Researcher: The target is proteasome assembly chaperone 3 from Cyclophyllidea, with this sequence: MEFPRIDKNSISLLDSSLKVDVVKMEFSNLIFVIISSNGKLGDMVLYEEQTTDAPGFSLSKKSSTYESRTILGCDRDGSHLLAKKIATDLKTNKKVLVSSTLAKPISYSDATEICKALTAPDAI

The starting minibinder is: SELEKLIKKEERSRKKLATYTRENTLEEVIKNWPILEKLLKRLLKTRESIKEELGGKVINYIPN

Predicted structure:
Amino acid sequence: MEFPRIDKNSISLLDSSLKVDVVKMEFSNLIFVIISSNGKLGDMVLYEEQTTDAPGFSLSKKSSTYESRTILGCDRDGSHLLAKKIATDLKTNKKVLVSSTLAKPISYSDATEICKALTAPDAI
Amino acid sequence: SELEKLIKKEERSRKKLATYTRENTLEEVIKNWPILEKLLKRLLKTRESIKEELGGKVINYIPN
Repeated sequence: MEFPRIDKNSISLLDSSLKVDVVKMEFSNLIFVIISSNGKLGDMVLYEEQTTDAPGFSLSKKSSTYESRTILGCDRDGSHLLAKKIATDLKTNKKVLVSSTLAKPISYSDATEICKALTAPDAI
Repeated sequence: SELEKLIKKEERSRKKLATYTRENTLEEVIKNWPILEKLLKRLLKTRESIKEELGGKVINYIPN
């Protein structure tokens, strides 16, 4: 049995003028996404659903929230926003860990290109 | 105390992870993925133990 399943791509982010490696490593209970402009791992943010019962009032509903937490490196809003978009676009119930070397927030168009690379059917 | 031991263990685990990512290229980390997985699992397990010790309260592990 071979875990993780690894998909690797290289793409160009036009608005950022960067070439990045985009790697998805899928484990049984976690997806590790890597976006690297320099051949190294960057900051890490974990995005996961927390499920709580609403106190006393929503008898037929569970309350759930998604939280992102910095695991390694600087705590930046841009990193959390990217992790949220990636986790949403992957349409998964697994935890999503995102490592990024991107120092600045990126445009929506660049983020969309990353997500396209992550959700493309396995070609190789 | 047990909490103090867990907090020190979290810091040690976080620093080991940081060192590993600094000292290795992406290609090396992917090739040796079980090393990364072990470091991550240890850190996350320790953070869950701290959360349980605090009655579900989450603390900030990454000071500015």

Modeller: All structures and effects here come from computational prediction, and real binding may differ.

Researcher: What does p.Lys16Glu + p.Glu27Asp do?

Modeller: The predicted effect is positive, and this variant becomes the parent. Binder position 16 has no steady contact before or after. Glu27 had none either, but the shorter Asp27 forms a salt bridge with target Lys8. The binder's Leu17 also gains contact with target Met44. The salt bridge is a plausible cause, though neither edit is tested alone.

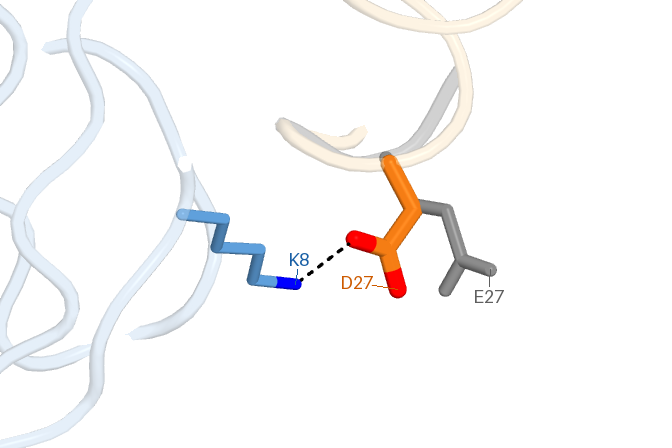
The p.Glu27Asp edit beside target Lys8, with the old side chain in gray, the new one in orange and target residues in blue. Only one of the repeated predictions is pictured each time, with dashes for its possible hydrogen bonds; the text follows the consensus of the predictions, so the two can differ.

Researcher: And p.Leu36Met, in the third helix?

Modeller: It scores below the parent. Leu36 rests against the target's Met25 and Phe32, whereas methionine leaves them for target Met44, which loses its contact with binder Leu17. Branched leucine seems to fit this hydrophobic patch better than a longer, flexible chain.

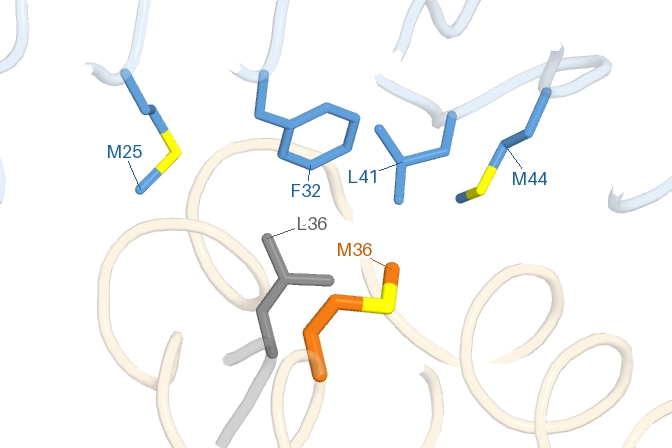
The p.Leu36Met edit with target Met25, Phe32, Leu41 and Met44.

Researcher: How about p.Leu17Ile, in the first helix?

Modeller: Predicted binding is much weaker. Leu17 touches both Met44 and Leu72 of the target; isoleucine keeps only Leu72, and the binder shifts position. The residues are isomers, so shape probably matters here, with isoleucine branching closer to the backbone.

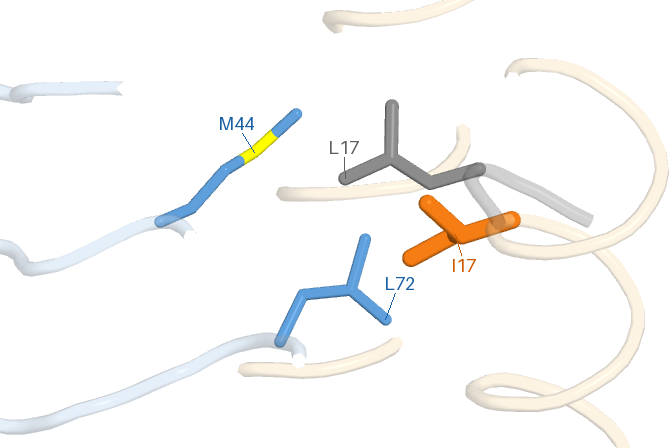
The p.Leu17Ile edit with target Met44 and Leu72.

Researcher: What happens with p.Ile62Phe?

Modeller: The prediction is essentially unchanged, so the parent stays. This loop residue near the binder's end has no steady target contact in the parent, and the aromatic ring finds none either.

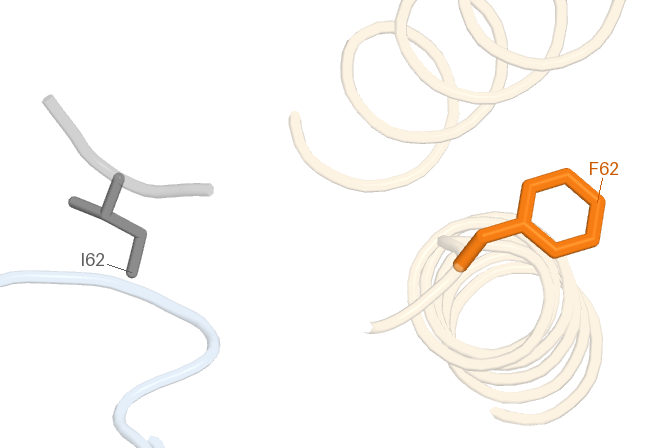
The p.Ile62Phe edit, with the old binder laid onto the new pose and no target residue close enough to draw.

Researcher: What about p.Leu36Met + p.Lys51Arg?

Modeller: That is expected to be a much weaker binder. Met36 again trades the target's Met25 and Phe32 for Met44. Binder Lys51 had a hydrogen bond to target Gln50, while Arg51 lacks it and sits near the like charge of target Arg69. The pose also moves. Since p.Leu36Met alone costs less, the arginine probably adds to the loss.

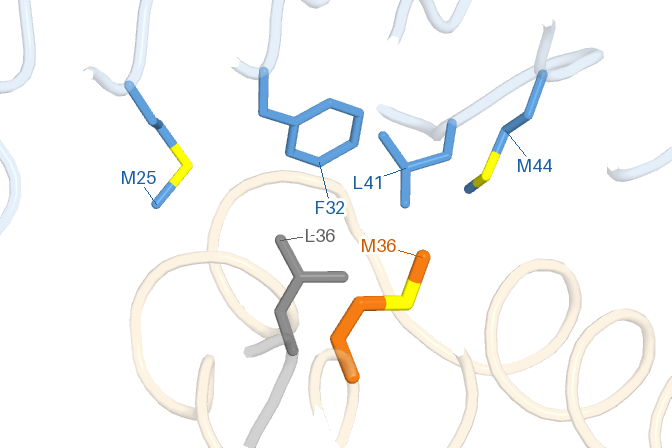
The p.Leu36Met edit of this pair, with target Met25, Phe32, Leu41 and Met44.

Researcher: How does p.Thr21Ile fare?

Modeller: Predicted binding is stronger, making this the new parent, with Glu16 and Asp27 retained. Thr21, in the first helix, touches only target Leu41. Isoleucine keeps that contact and reaches the target's Met44 and Leu72 too. Replacing a hydroxyl with more hydrocarbon likely suits these nonpolar neighbours. Elsewhere, binder Arg14 gains target Leu72, and binder Leu26 gains target Asp21 and Val23.

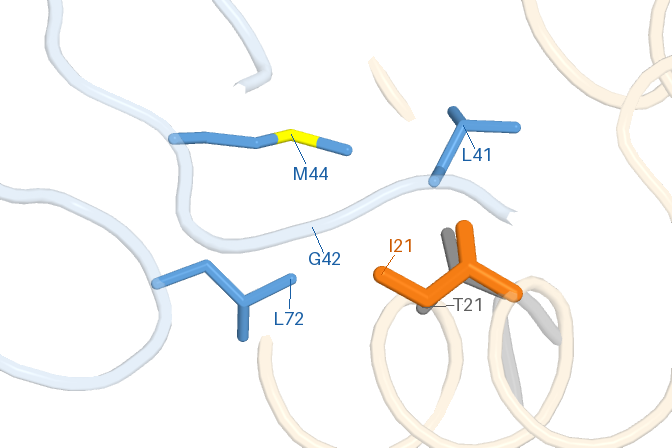
The p.Thr21Ile edit with target Leu41, Gly42, Met44 and Leu72.

Researcher: And p.Ala18Met, one helical turn away?

Modeller: It scores far below the parent. Both side chains touch target Leu72, but with methionine, binder Arg14 loses Leu72 and binder Leu17 loses target Met44. The extra bulk may push the neighbouring residues out of place.

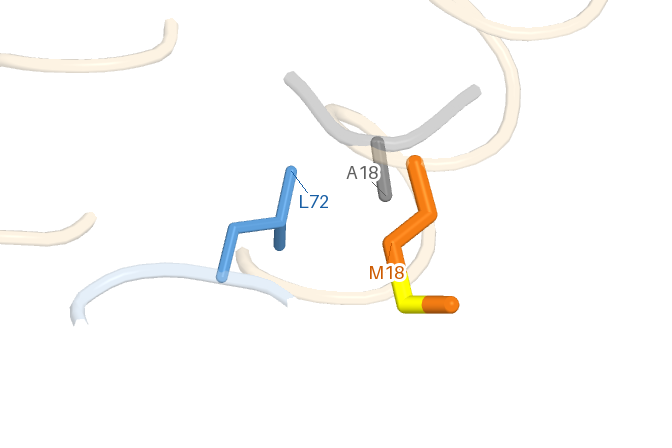
The p.Ala18Met edit with target Leu72.

Researcher: What does p.Val29Arg do in the second helix?

Modeller: The predicted effect is strongly negative. Val29 lies against target Leu41, and with arginine the complex cannot be placed reliably, so there are no new contacts to interpret. A long, charged side chain is presumably a poor match for that nonpolar spot.

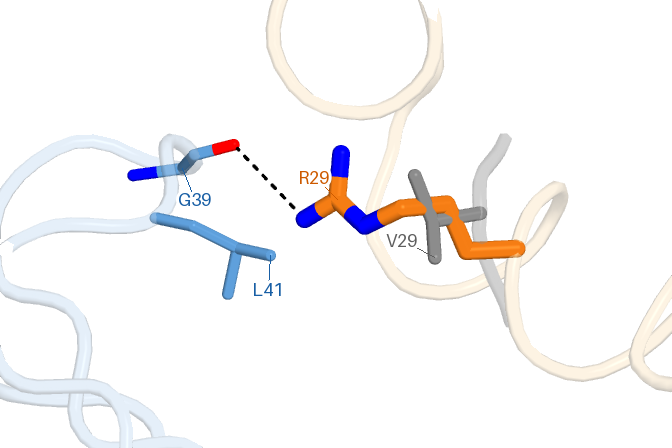
The p.Val29Arg edit with target Gly39 and Leu41.

Researcher: What comes of p.Ile30Val + p.Arg47Asp?

Modeller: Predicted binding is weaker. Binder Ile30 touches the target's Ile6 and Val23, and the smaller valine keeps only Ile6. Asp47 replaces a like-charge encounter with target Arg69 by a salt bridge, but it gives up Arg47's contact with target Ile71 and lies near the negative target Glu48. Lost packing may outweigh the new bridge, though the edits cannot be separated.

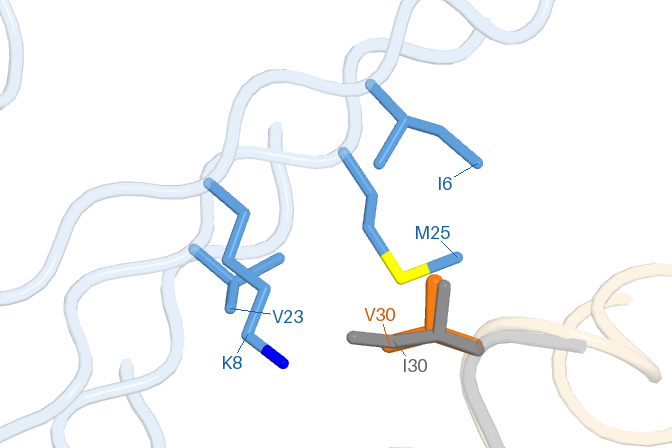
The p.Ile30Val edit with target Ile6, Lys8, Val23 and Met25.

Researcher: How about p.Arg14Phe?

Modeller: This variant is expected to be a far weaker binder. The ring touches target Leu72, as arginine did, but binder Leu17 loses both Met44 and Leu72 on the target. A rigid ring may crowd a surface that arginine's flexible chain can share.

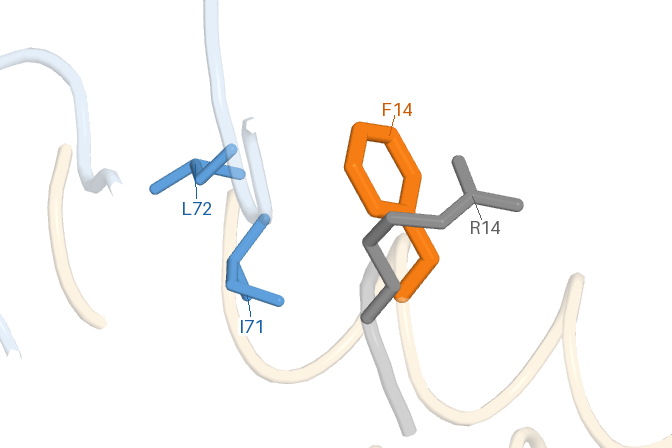
The p.Arg14Phe edit with target Ile71 and Leu72.

Researcher: And p.Ile7Lys + p.Thr25Ser?

Modeller: It scores level with the parent and is not carried forward. Binder position 7 has no steady target contact with either residue. At position 25, in a binder loop, threonine and serine alike only graze the target's Gly39 and Lys40.

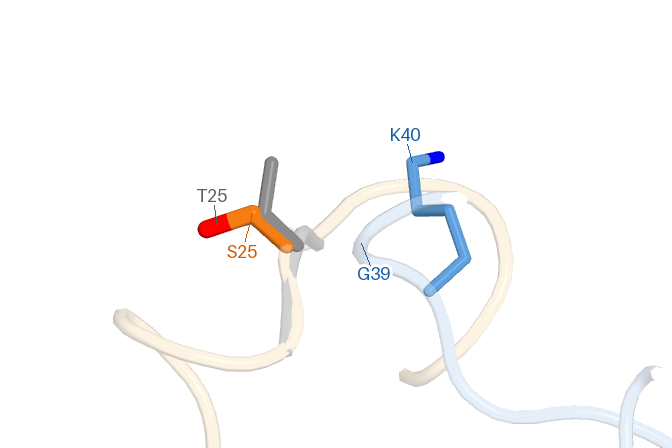
The p.Thr25Ser edit with target Gly39 and Lys40.

Researcher: What is the effect of p.Ala18Pro + p.Glu48Asp?

Modeller: Predicted binding is far weaker. Pro18 still meets target Leu72, but the binder's Arg14 and Ile21 lose it, perhaps because proline distorts the helix. Shortening binder Glu48 to aspartate also removes its salt bridge with target Lys95. Either edit could contribute.

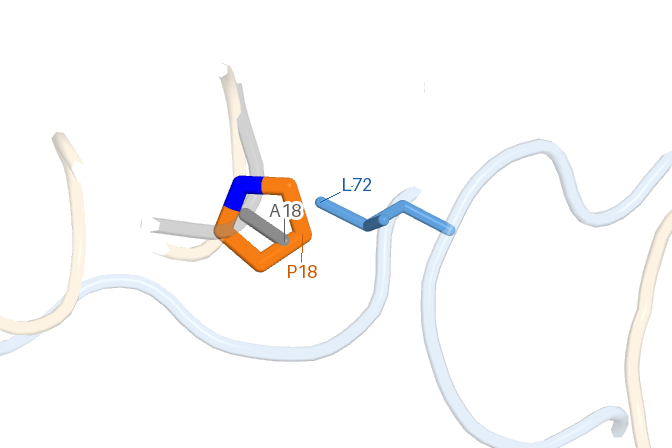
The p.Ala18Pro edit with target Leu72.

Researcher: What about p.Leu26His?

Modeller: The predicted effect is negative. Leu26, in the second helix, sits among the target's Asp21, Val23, Ile34, Gly39 and Leu41, with a backbone hydrogen bond to Gly39. Histidine keeps most of this, adds a hydrogen bond to Asp21 and touches target Lys40, but loses Val23. Binder Leu17 also parts from target Met44. The polar gain apparently fails to make up for the altered hydrophobic fit.

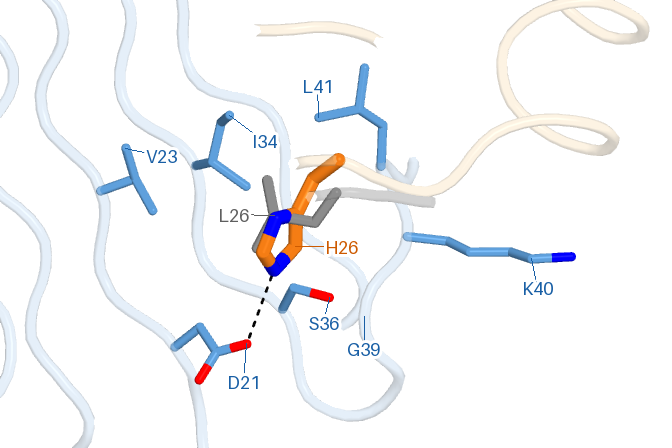
The p.Leu26His edit with target Asp21, Val23, Ile34, Ser36, Gly39, Lys40 and Leu41.

Researcher: How does p.Ile30His + p.Leu44Thr do?

Modeller: It scores well below the parent, with no trustworthy binding pose. In the parent, binder Ile30 contacts the target's Ile6 and Val23, and binder Leu44 contacts target Leu30. Both edits put more polar groups at nonpolar sites, a likely reason, but their shares are unknown.

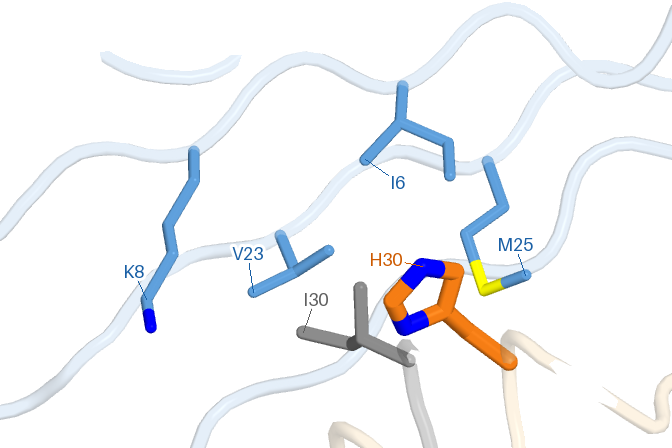
The p.Ile30His edit with target Ile6, Lys8, Val23 and Met25.

Researcher: And p.Leu36Lys?

Modeller: Predicted binding is much weaker. Lysine gives up leucine's contacts with target Met25 and Phe32 and makes no steady ones of its own. The binder shifts, and its Trp33 moves from target Pro4 and Ile6 onto the vacated patch. As with methionine, leucine's shape is lost, and the charge probably makes the mismatch worse.

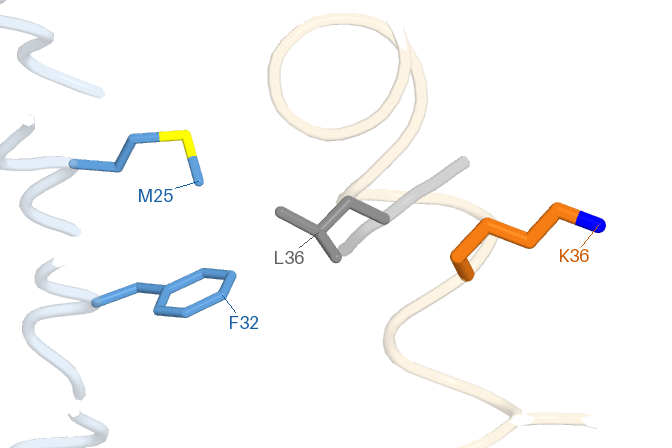
The p.Leu36Lys edit with target Met25 and Phe32.

Researcher: What does p.Val29Ile + p.Glu48Arg give?

Modeller: The predicted effect is strongly negative. Ile29 still touches target Leu41, but reversing the charge at binder position 48 removes the salt bridge to target Lys95. Binder Leu26 also loses the target's Asp21 and Val23. Both the missing bridge and the added bulk at position 29 could be responsible.

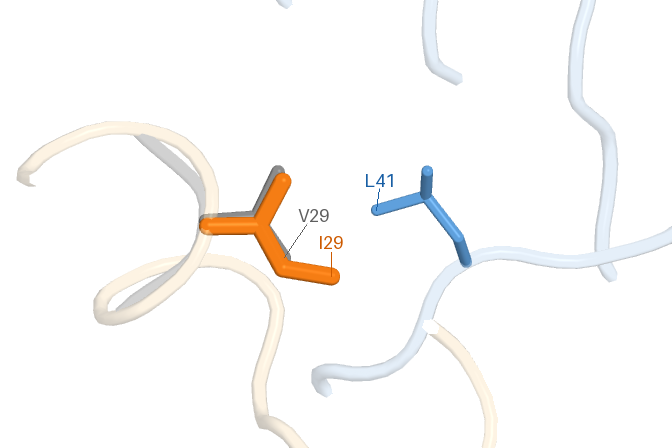
The p.Val29Ile edit with target Leu41.

Researcher: Which design is best overall?

Modeller: The one carrying p.Lys16Glu + p.Thr21Ile + p.Glu27Asp. It is expected to be a much stronger binder than the starting design, and its interface is predicted with confidence. Its sequence is: SELEKLIKKEERSRKELATYIRENTLDEVIKNWPILEKLLKRLLKTRESIKEELGGKVINYIPN

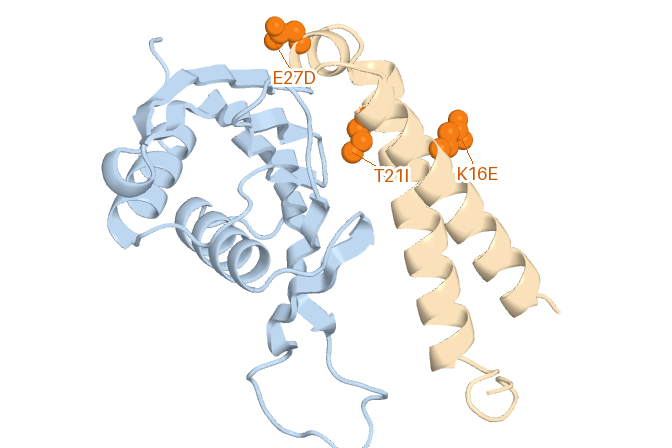
The whole final complex, with the target in pale blue, the binder in pale orange and side chains that differ from the start as orange spheres.

Researcher: What does this target want from a binder?

Modeller: The predictions favor closely fitted hydrophobic side chains against its strands and the adjoining loop. In the binder's first helix, that means Leu17 and Ile21 against target Met44 and Leu72, with a small Ala18 and a flexible Arg14 sharing Leu72. The contact between binder Leu17 and target Met44 disappears in many lower-scoring variants.

In the second helix, they favor Leu26 near target Val23 and Ile34, Val29 on target Leu41, and Ile30 on target Ile6 and Val23. In the third, they favor Leu36 on target Met25 and Phe32. The binder's Trp33, Leu40 and Leu44 extend this nonpolar face, though none is varied alone.

Acidic binder residues appear to suit the target's lysines, with Asp27 pairing with Lys8 and Glu48 with Lys95, although that evidence comes from paired edits. Binder positions 7, 25 and 62 seem tolerant. The predictions argue against charges at positions 29 and 36, histidine at 26, extra bulk at 18, an aromatic ring at 14 and arginine at 51. Even similar hydrophobic replacements at 17 and 36 are disfavored, so shape appears to count alongside chemistry.